The surface this binder covers is mostly helical, a stretch of aromatic side chains, histidines and methionines with positive charges along one edge. It belongs to a DUF29 domain-containing protein from Aphanothecaceae, and the binder is a 75-residue minibinder.

Target sequence: MTSNLYDEDYNLWSDQQIAALKNRDVDALDWDNLASDLDYPKYWIDHQLVMVISSLLELYGDFNTEDFEKYHWKTFVDTNRLMLNGVLEDWPHYSDKIKSAIPRAYLSAVNLIERHCKTKGFEFNFPDTCPFSFEQILEDGWYPV

Starting binder: MSSKRVLSVRELARLVIRFAKEQGDDPADLSADELEDRANDEDAPPAELRVAIASLVFVLGGKAGELVEYIEEQA

Predicted structure:
Amino acid sequence: MTSNLYDEDYNLWSDQQIAALKNRDVDALDWDNLASDLDYPKYWIDHQLVMVISSLLELYGDFNTEDFEKYHWKTFVDTNRLMLNGVLEDWPHYSDKIKSAIPRAYLSAVNLIERHCKTKGFEFNFPDTCPFSFEQILEDGWYPV
Amino acid sequence: MSSKRVLSVRELARLVIRFAKEQGDDPADLSADELEDRANDEDAPPAELRVAIASLVFVLGGKAGELVEYIEEQA
């Protein structure tokens, strides 16, 4: 009986699922996570969430002075957002997993964007918690103002 | 007589990061920074690195052919 190991320690979860498959141990198989992971590995989904949030933070901080720069960042948001929405269309059970992952993904995104801003010579104080809701992160055409 | 060698996932990541940062494109640079964080994590498994590499190559888009040439020149 697996207790959210997929979310807490993906590598250990993967090792245990491989062992269960090799031993034909049907009662140990995590069917829902196995099915979604074959299509979209957890690392892929986690990465896409961080990239959406970090690109939204770029727009939130308004570091770009030119309209073509803002257009490029909006296109980047659109692309990463499209990939996350594709996951949710195929695997709706992932919705709660993404919601739960937002606080950690936000911290990773802030860390990433702060270093990115520093190399460009900027500093910005991002909020302590994610200023974007789950719905805003996935909403086509929505950008921070 | 030139010879090709097999790059580790971390060696490949370093080359892709370098190439991406040379392009001067902000979204590619942000994606390269994320890959660099994963490459610097000693505990990051190769699968995690491959995902981040693939994402950066996707961001590079039409420059993928130039990336391949860049990698071949470094090997």

Every structure and every change in binding described here is predicted, not measured. Each candidate is made from and compared with the current lead, which at first is the starting binder.

## Candidate 1: P45L+F58Y

Q: The binder's loop residue P45 rests on target Y43, and F58 in its third helix lies against target T79 and M83. What does P45L+F58Y do?

A: It ranks worse and is dropped. The model cannot place this binder reliably, so contacts explain nothing. Losing proline's rigidity or adding a hydroxyl near a methionine could each be responsible.

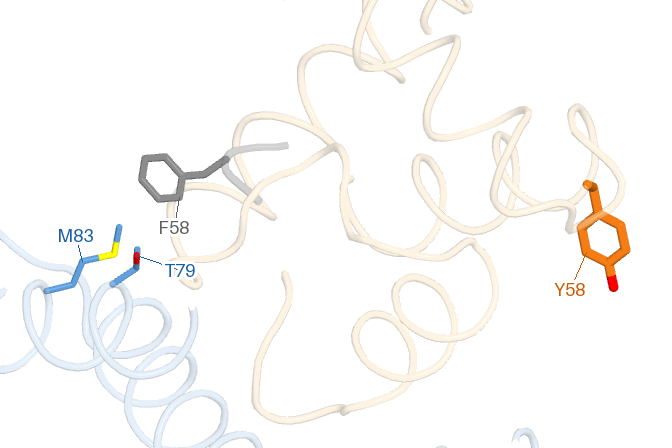
F58Y, laid onto the earlier design's pose beside target T79 and M83, with the old side chain gray, the new one orange and target residues blue. The close-ups each come from a single predicted structure, whose polar contacts are dashed; the text goes by what most predictions agree on, which may be fewer bonds.

## Candidate 2: A52V

Q: Binder A52, in helix 3, only grazes target H47. How does the bulkier A52V fare?

A: It ranks about the same, and the current lead stands. Valine finds no lasting partner, so its extra nonpolar surface seems to go unused.

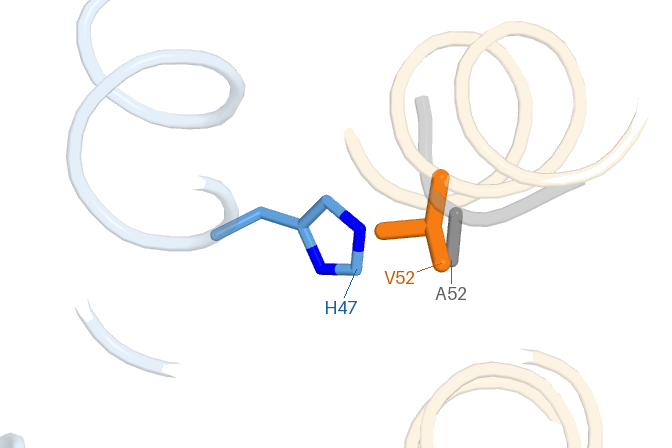
A52V beside target H47.

## Candidate 3: P27Q

Q: Binder P27, in helix 2, sits against target W73 and F76. What follows from P27Q?

A: It is a far better predicted binder and becomes the current lead. Glutamine keeps both aromatic partners and adds target H72, probably through its longer reach. Elsewhere, binder V6 meets target D9, while binder P46 and R50 engage target Y6, suggesting that the whole binder settles differently.

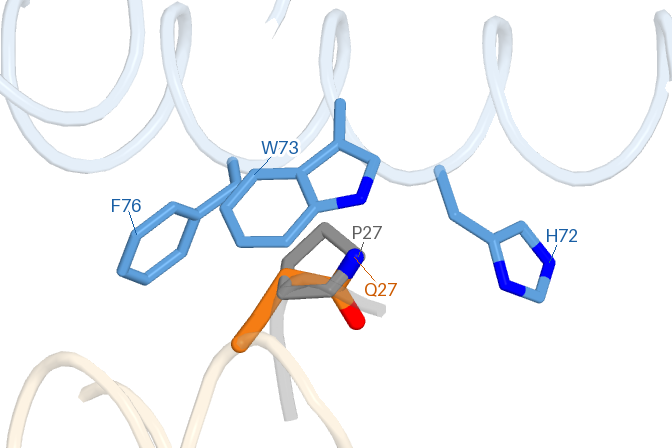
P27Q with target H72, W73 and F76.

## Candidate 4: R50N+S55N

Q: In binder helix 3, R50 hydrogen-bonds to target Y6, leans on Y10 and forms a salt bridge with target D37. Binder S55 hydrogen-bonds to target H47 and Q48. What about R50N+S55N?

A: The pair is predicted to bind far worse and is discarded. Binder N55 still makes hydrogen bonds, to target W44 and H47, but N50 holds nothing steadily. Losing arginine's reach and charge is a plausible cause, though neither edit is tested alone.

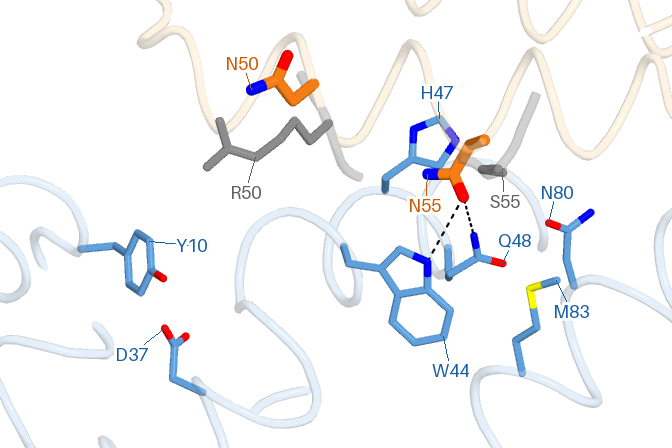
R50N+S55N among target Y10, D37, W44, H47 and Q48.

## Candidate 5: P46A+A47Q

Q: At the start of binder helix 3, P46 touches target Y6 and A47 touches target Y43. How does P46A+A47Q compare?

A: It is favored by the calculation, and both edits join P27Q in the current lead. Binder A46 contacts target Y6 and D7, while Q47 spans target Y6 and Y43 and hydrogen-bonds to target D37. Binder S8 and V9 pick up target E8 and D7. Binder R50 loses its salt bridge and shifts its hydrogen bond to the backbone of target Y6. A broader hold on the target's N-terminal region may explain the gain, which belongs to the pair.

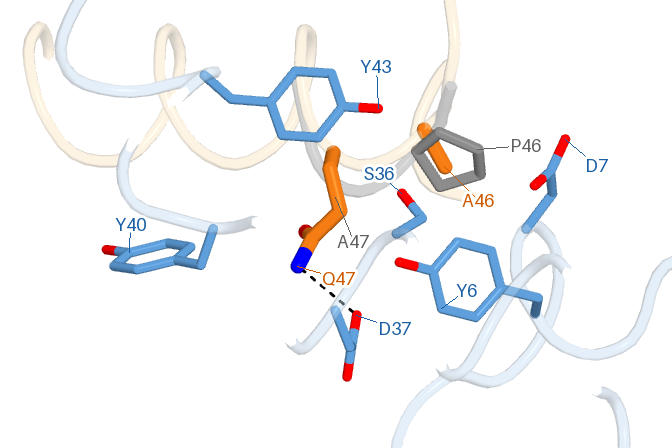
P46A+A47Q with target Y6, D7, D37 and Y43.

## Candidate 6: S31V+A52S

Q: Binder S31, in helix 2, skims target M51 and F76, and binder A52 skims target H47. What does S31V+A52S bring?

A: It ranks far worse and is set aside. Valine settles against target F76, and serine remains marginal. Binder V6, S8 and V9, however, lose contacts with target D7 to D9, including a backbone hydrogen bond. The edits may shift the binder enough to loosen that patch.

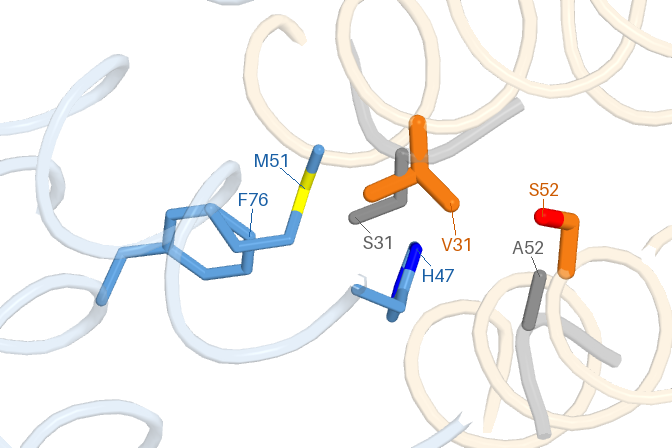
S31V+A52S near target H47, M51 and F76.

## Candidate 7: D26A

Q: In the current lead, D26 in helix 2 has only faint contact with target W73, H116 and K120. What is the effect of D26A?

A: It is strongly disfavored by the calculation, so aspartate stays. Alanine lies against target W73, but binder V6, S8 and V9 again lose contacts. The negative charge may help orient the binder near target K120, although the local contacts hardly explain so large a drop.

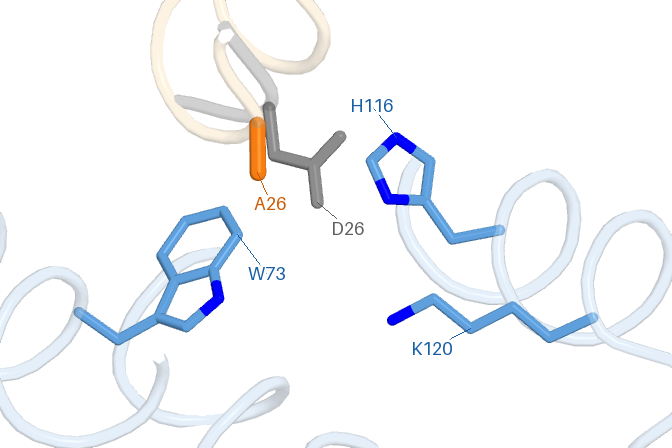
D26A with target W73, H116 and K120.

## Candidate 8: E34Y

Q: Binder E34, in helix 2, hydrogen-bonds to target H47 and lies along M51 and L112. Where does E34Y rank?

A: It ranks about level with the current lead, which is kept. Tyrosine covers target H47, V50, M51 and L112 without the hydrogen bond, and binder Q47 loses its bond to target D37. Added packing appears to offset what is given up.

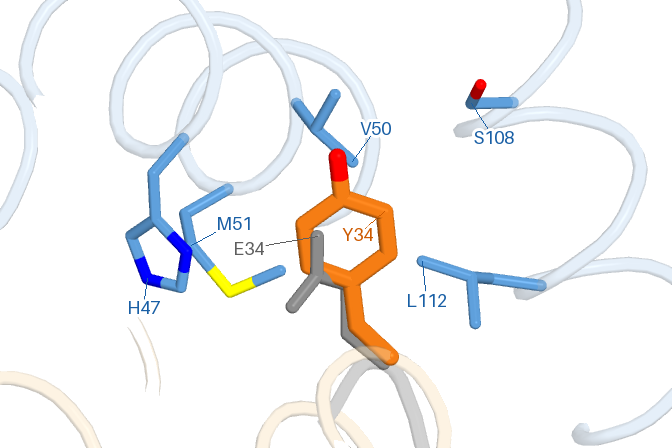
E34Y among target H47, V50, M51 and L112.

## Candidate 9: P45S

Q: Binder P45 meets target Y43 from the loop before helix 3. What happens with P45S?

A: Predicted binding is essentially unchanged, and proline stays. Serine only brushes target Y43, suggesting that this particular contact contributes little.

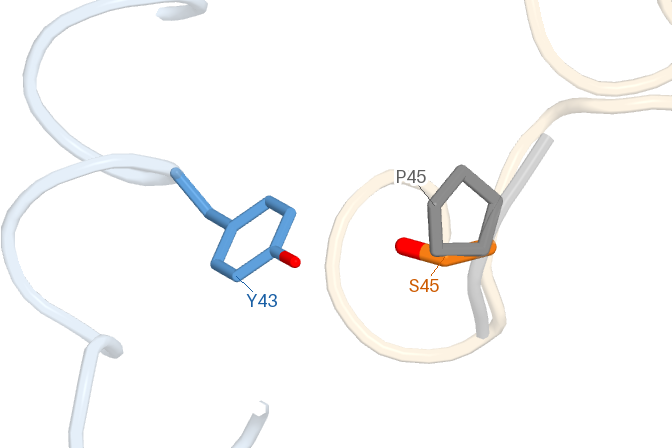
P45S beside target Y43.

## Candidate 10: D37G

Q: The binder's own D37, in helix 2, forms a salt bridge with target R115. How does D37G do?

A: It is about as likely to bind, by the model, and is not adopted. The bridge disappears, while binder D26 gains contact with target W73 and binder D33 hydrogen-bonds to target H116. Either these compensate or the bridge is worth little.

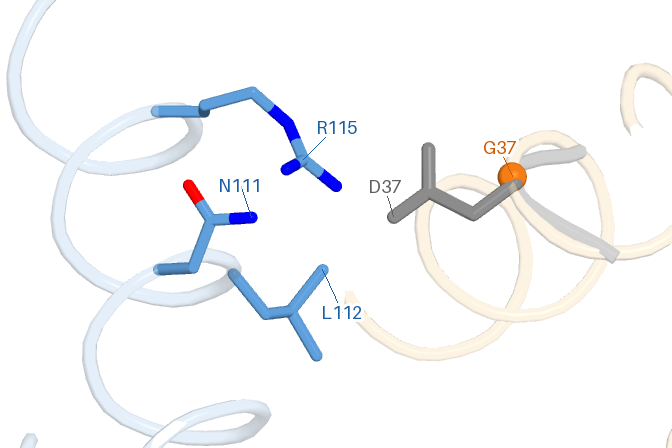
Binder edit D37G near target N111, L112 and R115.

## Candidate 11: P45S+G62P

Q: Binder P45 touches target Y43, while G62, in the loop after helix 3, has no stable target partner. What comes of P45S+G62P?

A: This is a poorer predicted binder, and it is dropped. Serine again grazes target Y43, and binder P62 gains no partner. Since P45S alone is neutral, suspicion falls on G62P, perhaps because proline forbids backbone shapes that glycine allows.

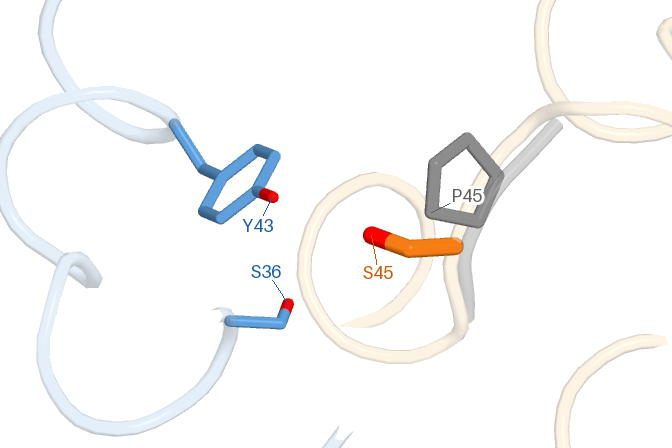
P45S with target S36 and Y43.

## Candidate 12: D29T+V59T

Q: Binder D29, in helix 2, makes no lasting contact in the current lead, and V59, in helix 3, rests against target F76. What does D29T+V59T change?

A: The ranking hardly moves, and neither edit is kept. Binder T29 remains unengaged and T59 still meets target F76, probably because threonine has nearly the shape of valine.

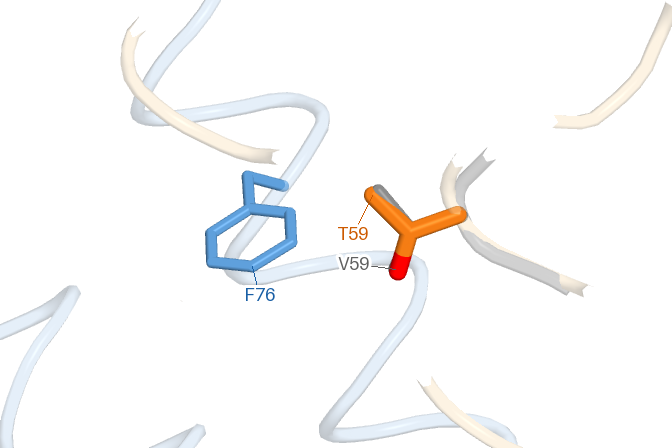
V59T beside target F76.

## Candidate 13: Q27F

Q: Binder Q27 nestles against target H72, W73 and F76. How does the aromatic edit Q27F fare?

A: It is far less likely to bind, by the model, so glutamine remains. No dependable bound arrangement emerges. A rigid, nonpolar ring may not fit where glutamine does, but there are no contacts to confirm this.

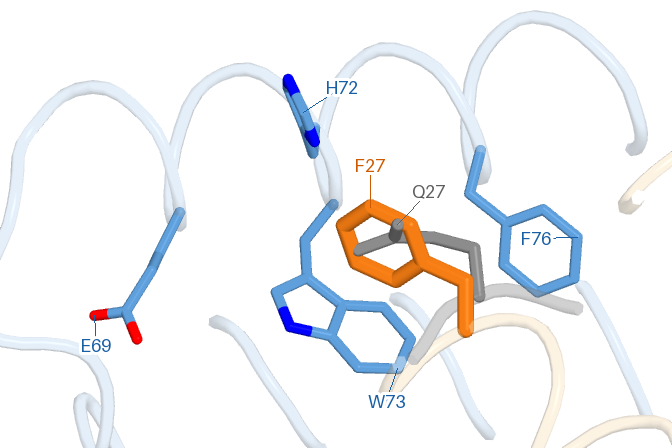
Q27F with target E69, H72, W73 and F76.

## Candidate 14: A46T

Q: Binder A46 lies against target Y6 and D7. What is the result of A46T?

A: The calculation has no real preference, and alanine is retained. Threonine keeps target Y6 and hydrogen-bonds to D7, while binder Q47 adds a bond to target Y6. Such bonds may do little more than replace bonds to water.

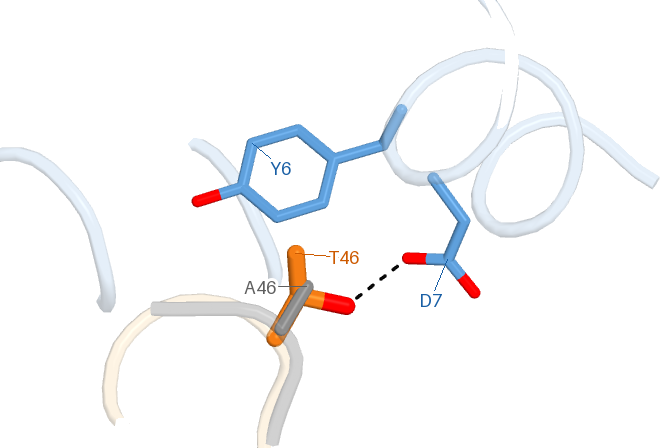
A46T beside target Y6 and D7.

## Candidate 15: P45Y+A46M

Q: Binder P45 contacts target Y43, and its neighbor A46 contacts target Y6 and D7. How does P45Y+A46M rank?

A: It ranks far worse and is discarded. Tyrosine meets target N11 instead, methionine finds no steady partner, and binder V6, S8 and V9 lose contacts. The combined bulk may push the target's N-terminal region away, though the two edits cannot be separated.

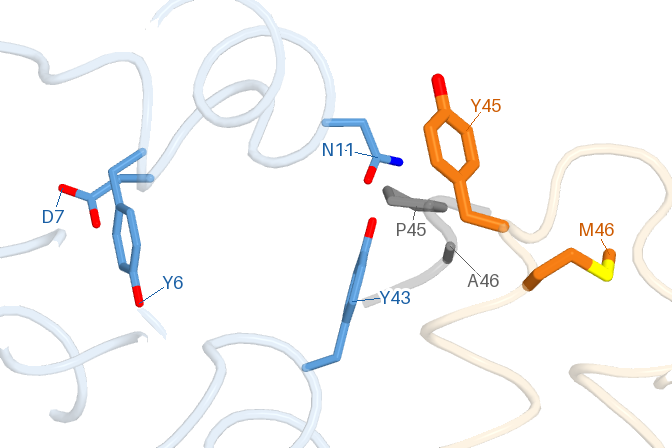
P45Y+A46M with target Y6, D7, N11 and Y43.

## Candidate 16: Q27L

Q: Binder Q27 touches the rings of target H72, W73 and F76. What does the branched, nonpolar side chain of Q27L do there?

A: It makes a far poorer predicted binder, and the current lead holds. The model settles on no trustworthy placement. Leucine lacks glutamine's polar tip and some of its reach, and either might matter.

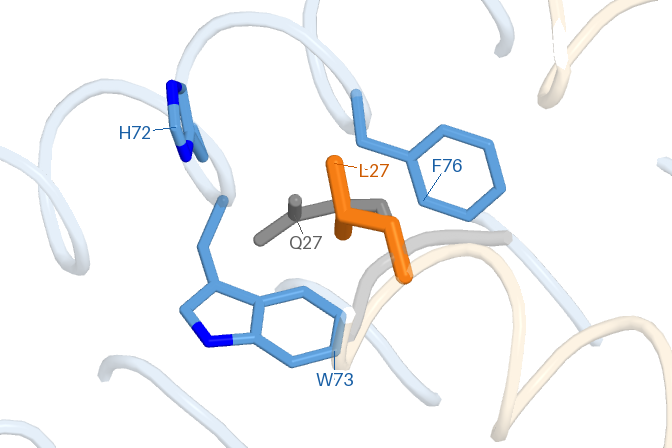
Q27L near target H72, W73 and F76.

## Candidate 17: E34D+R38L

Q: In binder helix 2, E34 bonds to target H47 and touches M51 and L112, while R38 lightly brushes target D46, H47 and V50. What about E34D+R38L?

A: The pair is heavily disfavored by the calculation and dropped. The complex is too uncertain to read contacts from. Aspartate may fall short of target H47, or arginine's charge may be missed near target D46.

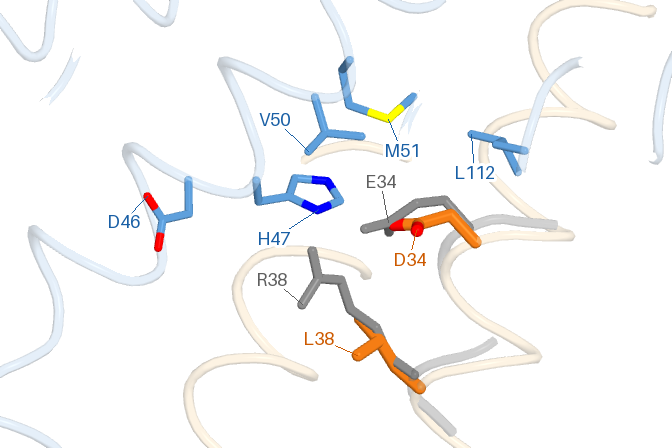
E34D+R38L among target D46, H47, V50, M51 and L112.

## Candidate 18: Q27M

Q: Methionine is unbranched and flexible, like the binder glutamine that contacts target H72, W73 and F76. How does Q27M compare?

A: It is predicted to bind far worse and is not kept. Methionine retains target W73 and F76 but misses H72, as the original proline does, and binder V6, S8 and V9 lose contacts. With proline, phenylalanine, leucine and methionine all far behind, glutamine's polar amide seems to matter more than size alone.

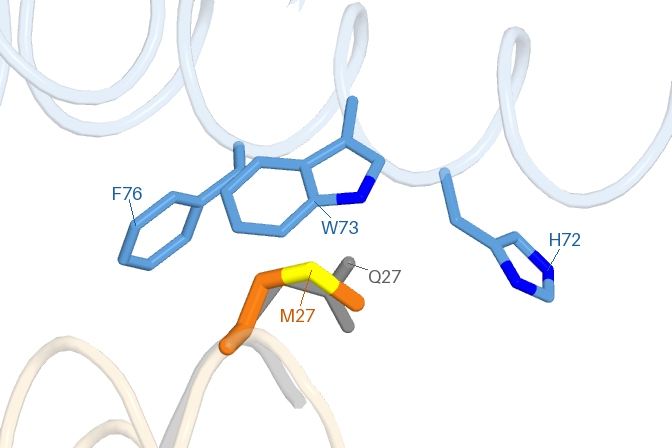
Q27M with target H72, W73 and F76.

## Candidate 19: D33F

Q: Binder D33, in helix 2, makes only glancing contact with target L112. What follows from D33F?

A: It ranks worse, leaving the current lead in place. The ring lies against target R115 and H116, and a backbone hydrogen bond links the residue to R115. These added contacts do not explain the decline, but removing a negative charge beside a positive patch might.

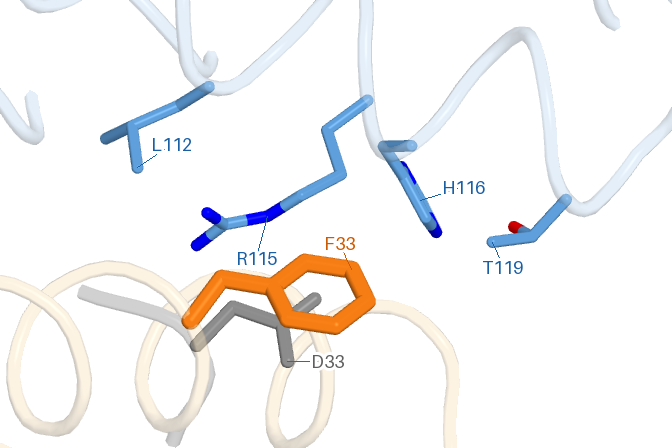
D33F near target L112, R115, H116 and T119.

## The resulting design

The best design is candidate 5, carrying P27Q+P46A+A47Q. It is predicted to bind far better than the starting binder, and the model is confident of its interface.

Final binder: MSSKRVLSVRELARLVIRFAKEQGDDQADLSADELEDRANDEDAPAQELRVAIASLVFVLGGKAGELVEYIEEQA

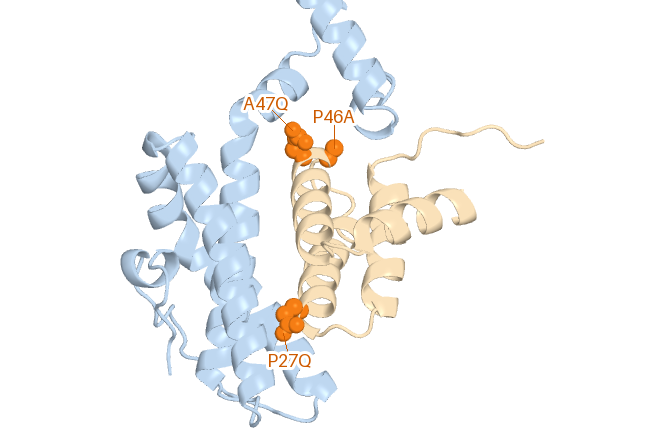
The whole final complex, with the target pale blue, the binder pale orange and the side chains that differ from the start as orange spheres.

## What this target wants from a binder

The predictions most clearly favor glutamine at binder position 27, against target H72, W73 and F76. They also favor a small residue at 46, alanine or threonine, together with glutamine at 47. These work alongside binder R50, V6, S8 and V9 to hold the target's N-terminal region, where several of the poorest candidates lose contacts.

In the middle of the modelled interface, nonpolar binder residues meet the target's helices: L30 on target M51, W73 and L112, V51 on target Y40, Y43 and W44, F58 on target T79 and M83, and V59 on target F76. Binder L30 and V51 are never edited, so their importance is inferred from structure alone. Binder E34 and S55 supply hydrogen bonds to target H47, although tyrosine at 34 ranks about as well.

The calculation tolerates P45S, A52V, D37G and D29T+V59T without rewarding them. It disfavors nonpolar residues at binder position 27 and the nonpolar replacements tried for binder D26 and D33. Paired edits also argue, less certainly, against bulk at 45 and 46, proline at 62, and the combinations R50N+S55N, E34D+R38L, S31V+A52S and P45L+F58Y. Although this surface is rich in aromatic rings, the predicted gains come with well-placed glutamines, and simply adding nonpolar bulk brings none.